Researcher: The target is N-acetylglucosamine-induced protein 1, from Saccharomycetales.

Target sequence: MTASKYADHEFTWPEIQHIIRTNQLEVFARSKAQIEKYHSFKDTLNSKGTTVFKHLVVNSLHWCTAEEVAGIPDSQVTIAQSGAGLFQCASDLKIIRNDFPYYFADNITHLCVWSKRPIESDPESDIGDISEETRAVVETYIRDKFVDQLGIPRERLAWFRNWESLQSVKEISHIHVLIKDMSSEQLEQALASPM

Starting minibinder: MTEKEIEERILFFKLLFKLQEFGYDPIEPLSELSFKLGSEESMKILKEFYEKAKKKTSKPVKYNDFPVEDAKEIMKELEKLK

The predicted pose of the binder on its target:
Amino acid sequence: MTASKYADHEFTWPEIQHIIRTNQLEVFARSKAQIEKYHSFKDTLNSKGTTVFKHLVVNSLHWCTAEEVAGIPDSQVTIAQSGAGLFQCASDLKIIRNDFPYYFADNITHLCVWSKRPIESDPESDIGDISEETRAVVETYIRDKFVDQLGIPRERLAWFRNWESLQSVKEISHIHVLIKDMSSEQLEQALASPM
Amino acid sequence: MTEKEIEERILFFKLLFKLQEFGYDPIEPLSELSFKLGSEESMKILKEFYEKAKKKTSKPVKYNDFPVEDAKEIMKELEKLK
């Protein structure tokens, strides 16, 4: 196993809220077991001649076919979007579980909202963070979907967009959404539709 | 948990990650030390390490800017605290 950072105990909800509020995202890490699971998954994909990105867009998001991505670099894969603004069209979005979450406490659900429309970084950010304007747009979407539609109190909800330097999959924009004590019904509704 | 206690755990994680980047993987000893080292003295050491690392990495790019000898020295100091 290569030398990869890992957390040796879970992150609690107050810690998660603090890390996000203080923009210390580099602290989030998987457990050692999750890192091993992720590396084994990557090795399996590599042995089949594919990548995590290609697997994601074909098998998880269903935004591409296997033929559309075969034999080309990940950076050259194109995904047709609606042309609508960020978070304005459901066909540009998908909510899925994060199969390789950070080492969060068991009562925390870790979702990703994947977007065909890029979530642009602030060009003035040295670490590749989003601008305050973009942060407000994301916050509006999060409240519309998770608070207003699903009835999750805002204090049980947290989100972040990893800085560019922290992203595992750079080709498709996504945000992480963390929910404390999410019900099975709320989860089912979140996964059924992005909007 | 207080914000101070949370920041202390964050500093511990940052120390742990830096040591792991240099190939030092002291899982059980360092993890045990983090739960036992809530003292002012241990937090002073972790703060000093964090400030050194922050100066050397004004941008979050590569861990190879982390000085190996500083990591070894801090490991020795942490072991003294039990």

Modeller: The structures and the direction of each binding change are computed predictions, with no measurement to confirm them.

Researcher: The first step is R9M, in the binder's first helix. What happens?

Modeller: It is predicted to bind much more weakly. Binder R9 forms a salt bridge with target E15 and a hydrogen bond to target H9. Methionine is long but uncharged, so it cannot supply that chemistry. This is a plausible cause, though the variant has no reliable pose to check. The starting design remains the baseline.

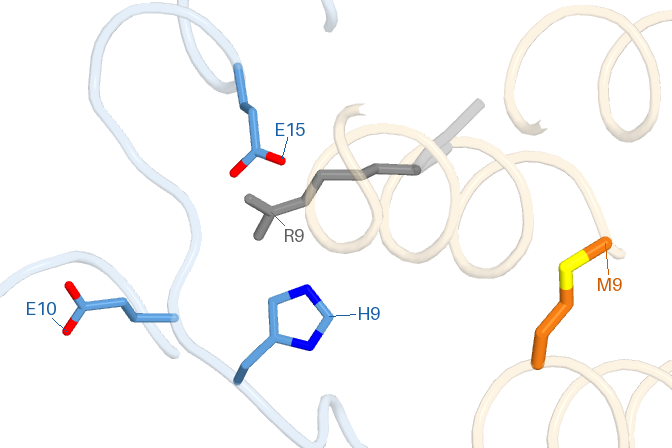
R9M laid onto the earlier pose near target H9, E10 and E15, with the old side chain gray, the new one orange and target residues blue. In every panel, a dashed line is a polar contact in that particular model; the discussion ignores those that don't recur across predictions.

Researcher: What about E3D, near the start of that helix?

Modeller: Predicted binding is essentially unchanged. Aspartate is one carbon shorter than glutamate, yet it still rests against target H18 and pairs with target R21. Either acid seems to serve, and the baseline keeps E3.

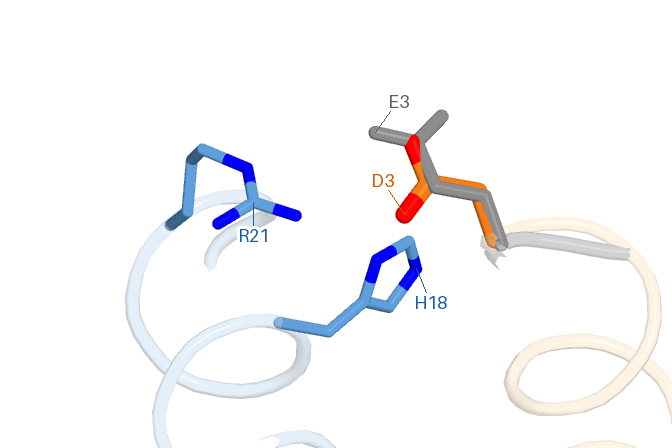
E3D beside target H18 and R21.

Researcher: And reversing the charge at binder position 9, with R9E?

Modeller: That is predicted to bind more weakly, so R9 stays. An acid cannot replace arginine's salt bridge to target E15, but again the pose is uncertain. The drop is smaller than with methionine, which suggests that the missing positive group explains these two results better than repulsion does.

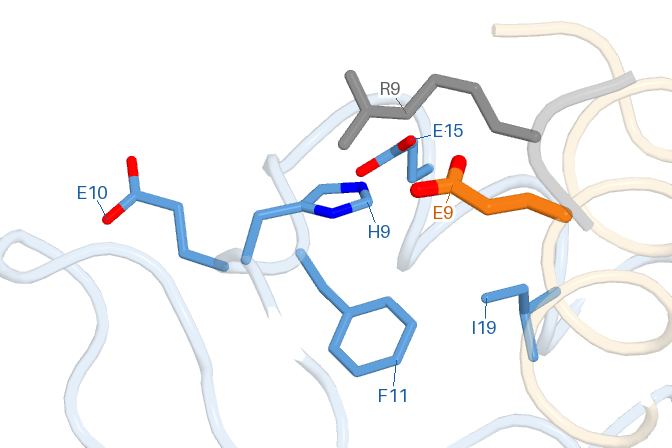
R9E laid onto the earlier pose, with target H9, E10, F11, E15 and I19.

Researcher: How do F13Y and K14R fare together, midway along the first helix?

Modeller: The pair is predicted to bind more tightly and becomes the baseline. Like the phenylalanine, binder Y13 lies against target F11 and V27, and it adds a hydrogen bond to the backbone of target H9. Binder R14 keeps lysine's hydrogen bond to target Q24 and gains a salt bridge with target E26. Both add polar contacts, so I cannot credit either alone.

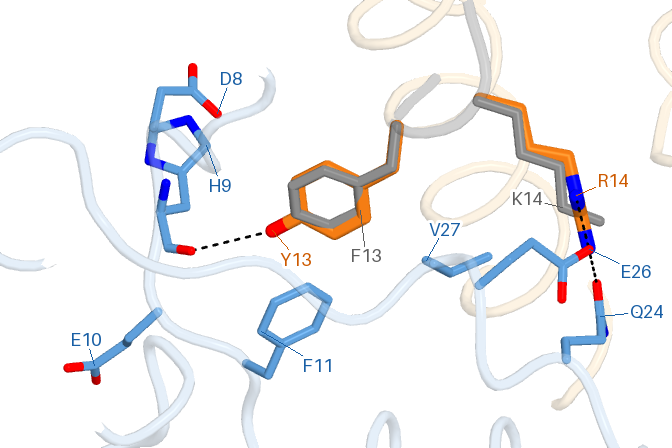
F13Y and K14R among target H9, F11, Q24, E26 and V27.

Researcher: Next come I10V in the first helix and I27V in the loop after it.

Modeller: This variant is predicted to bind more weakly, and both isoleucines stay. Binder I10 nestles against target I19, Q24 and V27, while binder I27 leans on target Y6. Valine has one carbon fewer and may leave gaps, but without a dependable pose I cannot say which site suffers.

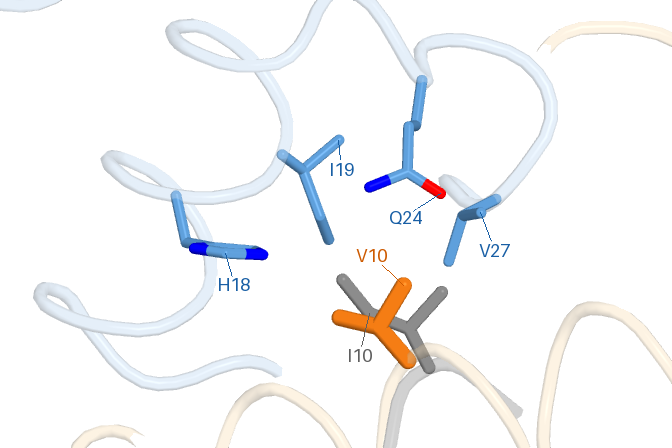
I10V with target H18, I19, Q24 and V27.

Researcher: What does D25E do in that same loop?

Modeller: It makes no real difference to predicted binding. In this baseline, binder D25 only grazes target Y6. The longer glutamate reaches target K32 for a salt bridge, and binder Y13 and L16 pick up contacts too. An exposed ion pair may gain little over being surrounded by water. D25 is retained.

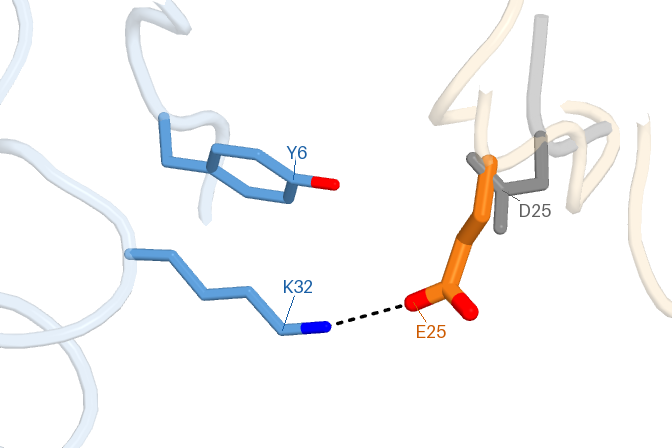
D25E with target Y6 and K32.

Researcher: Suppose we combine F12Y, in the first helix, with D25G.

Modeller: Predicted binding stays about level, and neither is adopted. Binder F12 hardly reaches target D8, whereas tyrosine sits against it and forms a hydrogen bond. The glycine, like the aspartate, just brushes target Y6, and binder R9 loses its hydrogen bond to target H9.

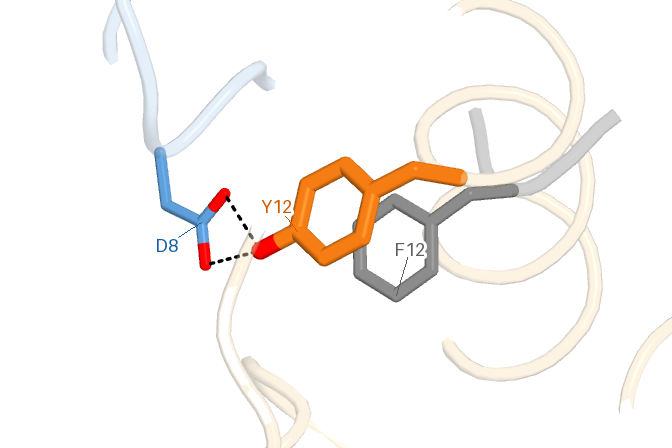
F12Y beside target D8.

Researcher: And F12Y by itself?

Modeller: Alone, it is predicted to bind more tightly, and it joins the baseline. Binder Y12 hydrogen-bonds to target D8 and packs against target D8 and H9; a hydroxyl is a natural partner for a carboxylate. Binder S34 gains a hydrogen bond to target H9, while binder R9 again loses its own. The comparison suggests that D25G cancels the benefit in the previous step, perhaps by loosening the loop.

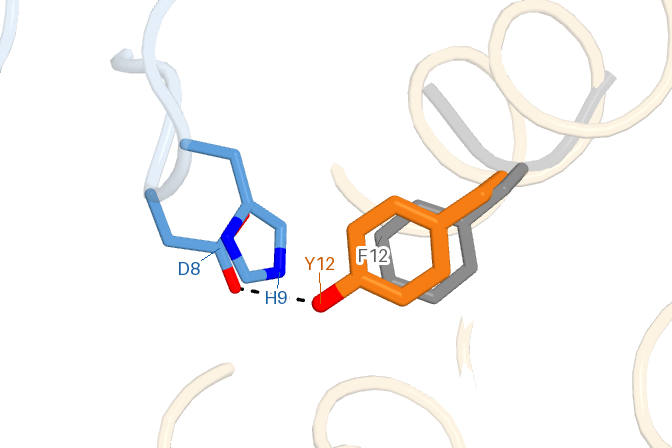
F12Y with target D8 and H9.

Researcher: What follows from Q20E, late in the first helix?

Modeller: The design is predicted to bind more weakly, so Q20 stays. Both side chains contact target K5 and Y6 and hydrogen-bond to the Y6 backbone, so the local contacts don't explain it. Farther away, binder S34 loses its bond to target H9. Possibly a charge is costlier to shield from water here than a neutral amide.

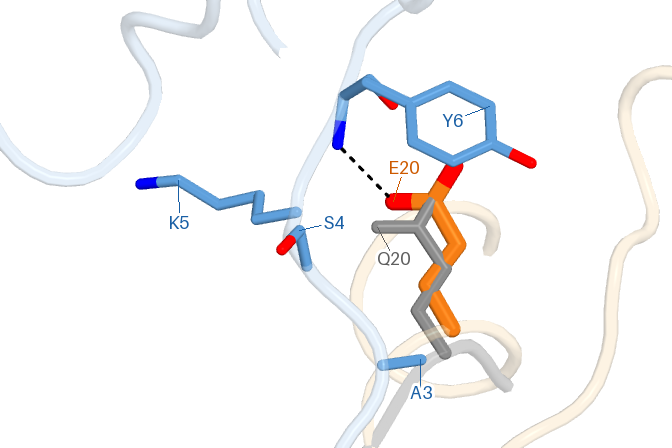
Q20E alongside target A3, S4, K5 and Y6.

Researcher: How about E7R with L16V, both in the first helix?

Modeller: Together they are predicted to bind more weakly and are dropped. Binder E7 hydrogen-bonds to target H18 and Q24, but arginine makes neither bond and scarcely meets H18. Binder L16 covers target A7 and D8, while the shorter valine only skims target Y6. Either loss could be responsible.

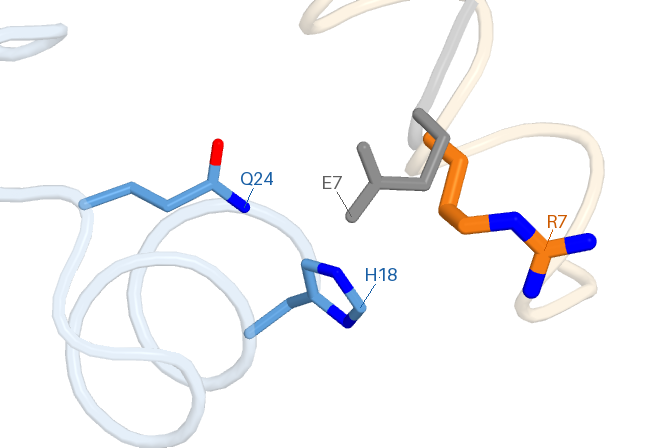
E7R with target H18 and Q24.

Researcher: What about K82R, at the binder's C-terminus?

Modeller: This one is predicted to bind more tightly and is carried forward. Neither residue makes a lasting contact with the target. Elsewhere, binder R14 gains packing against target V27, while binder R9, L16 and D25 give up contacts. These shifts offer no clear explanation for the gain.

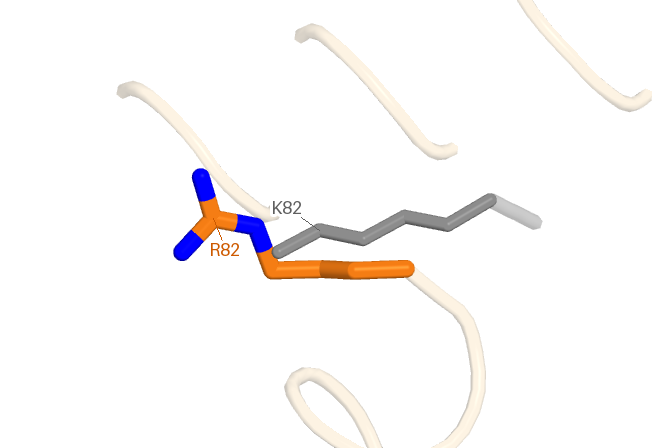
K82R, with no target residue close enough to draw.

Researcher: And A71V, in the binder's fourth helix?

Modeller: It is predicted to bind more weakly, and the baseline keeps alanine. Neither side chain engages the target, and binder R9 even regains packing against target E15. Branched valine suits helices less well than alanine, so the cost may lie within the binder's fold.

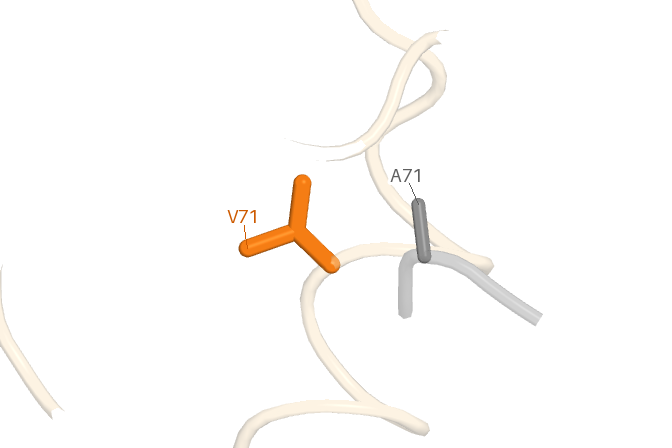
A71V, with the old binder laid onto the new pose and no target residue near enough to draw.

Researcher: The next step pairs L16A with V61I, in a later loop.

Modeller: That combination is predicted to bind more weakly and is set aside. In this baseline, binder L16 lightly touches target Y6 and D8, and alanine loses even that. Binder position 61 has no stable target contact before or after. Shortening L16 is a possible cause, but it is not isolated.

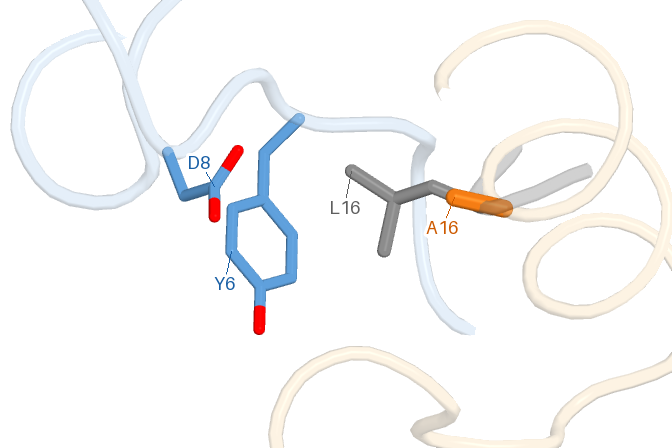
L16A near target Y6 and D8.

Researcher: What if V61I comes with L33S, in the second helix?

Modeller: The result is predicted to bind more tightly, so both enter the baseline. Neither position holds a contact with the target. Binder Y13 gains a hydrogen bond to the backbone of target E10, and binder R9 and L16 gain packing, while binder Y12 loses its contacts with target D8. The replacements may adjust how the first helix sits, but their separate effects are unknown.

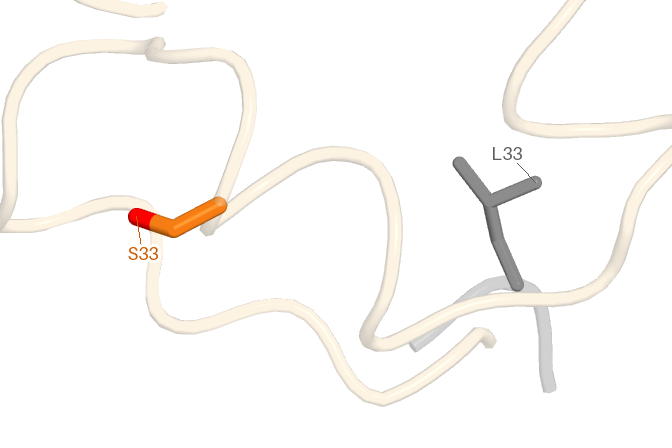
L33S, with the old binder laid onto the new pose and no target residue within drawing range.

Researcher: Back in the first helix, what does L16Y do?

Modeller: It is predicted to bind far more weakly, and leucine stays. Binder L16 rests on target A7 and D8, whereas tyrosine lies against target Y6 and D8. Nearby, binder Y13 loses its hydrogen bonds to the backbone of target H9 and E10 and bonds to target E15 instead. I infer that the replacement unsettles the fit against this target loop.

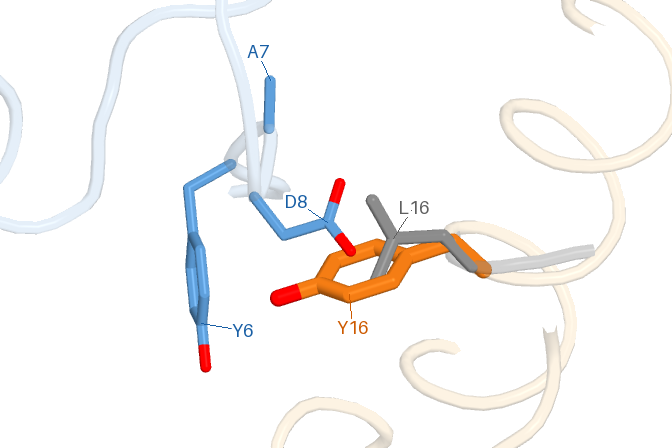
L16Y with target Y6, A7 and D8.

Researcher: And L16F together with R9K?

Modeller: Predicted binding is about the same, so the baseline stands. Binder F16 spans target Y6, A7 and D8, and binder Y13 keeps its backbone bonds. Lysine retains the positive charge but loses the salt bridge, only glancing off target E15. The two effects might offset each other. Since phenylalanine is accommodated here, tyrosine's trouble may be its hydroxyl more than its ring.

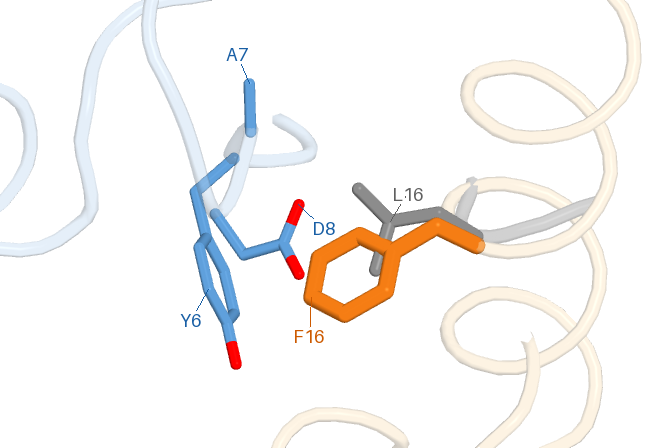
L16F with target Y6, A7 and D8.

Researcher: Which design comes out best overall?

Modeller: The one carrying F12Y, F13Y, K14R, L33S, V61I and K82R. It is predicted to bind much more tightly than the start, with a confidently modelled interface.

Final sequence: MTEKEIEERILYYRLLFKLQEFGYDPIEPLSESSFKLGSEESMKILKEFYEKAKKKTSKPIKYNDFPVEDAKEIMKELEKLR

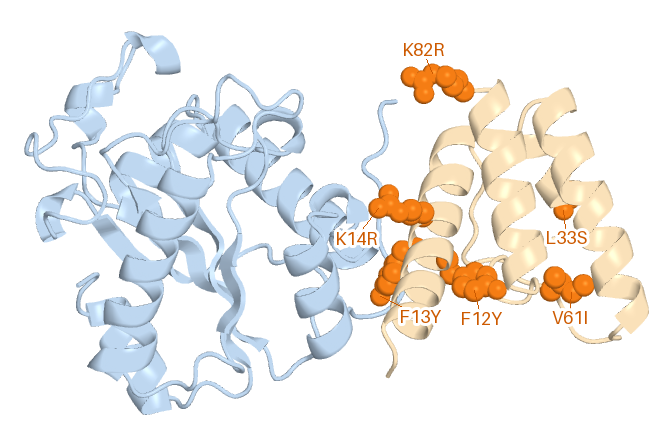
The final complex, with the target pale blue, the binder pale orange and side chains that differ from the start as orange spheres.

Researcher: So what does this target want from a binder?

Modeller: The predictions favor a helix with a hydrophobic core of contacts and well-matched polar groups around it. Binder I6 lies against target P14, E15 and H18, binder I10 against target I19 and V27, and binder F17 against target K5, Y6, V27 and A29.

Around these, the favored designs have an acid at binder position 3 for target R21, and glutamate at 7 for target H18 and Q24. Arginines at binder positions 9 and 14 meet target E15 and E26. Along the target's N-terminal loop, binder Y13 bonds to the backbone, neutral Q20 meets target Y6, and position 16 suits leucine or perhaps phenylalanine. Tyrosine is favored at binder position 12, although in the final model it is binder Y63 that bonds to target D8.

The predictions argue against removing the positive charge at binder position 9, or introducing glutamate at 20, tyrosine at 16 or valine at 71. Less certainly, since they come in pairs, they disfavor arginine at 7, glycine at 25 and smaller side chains at 10, 16 and 27. Replacements away from the interface also shift predicted binding in both directions, so contacts alone are an incomplete guide.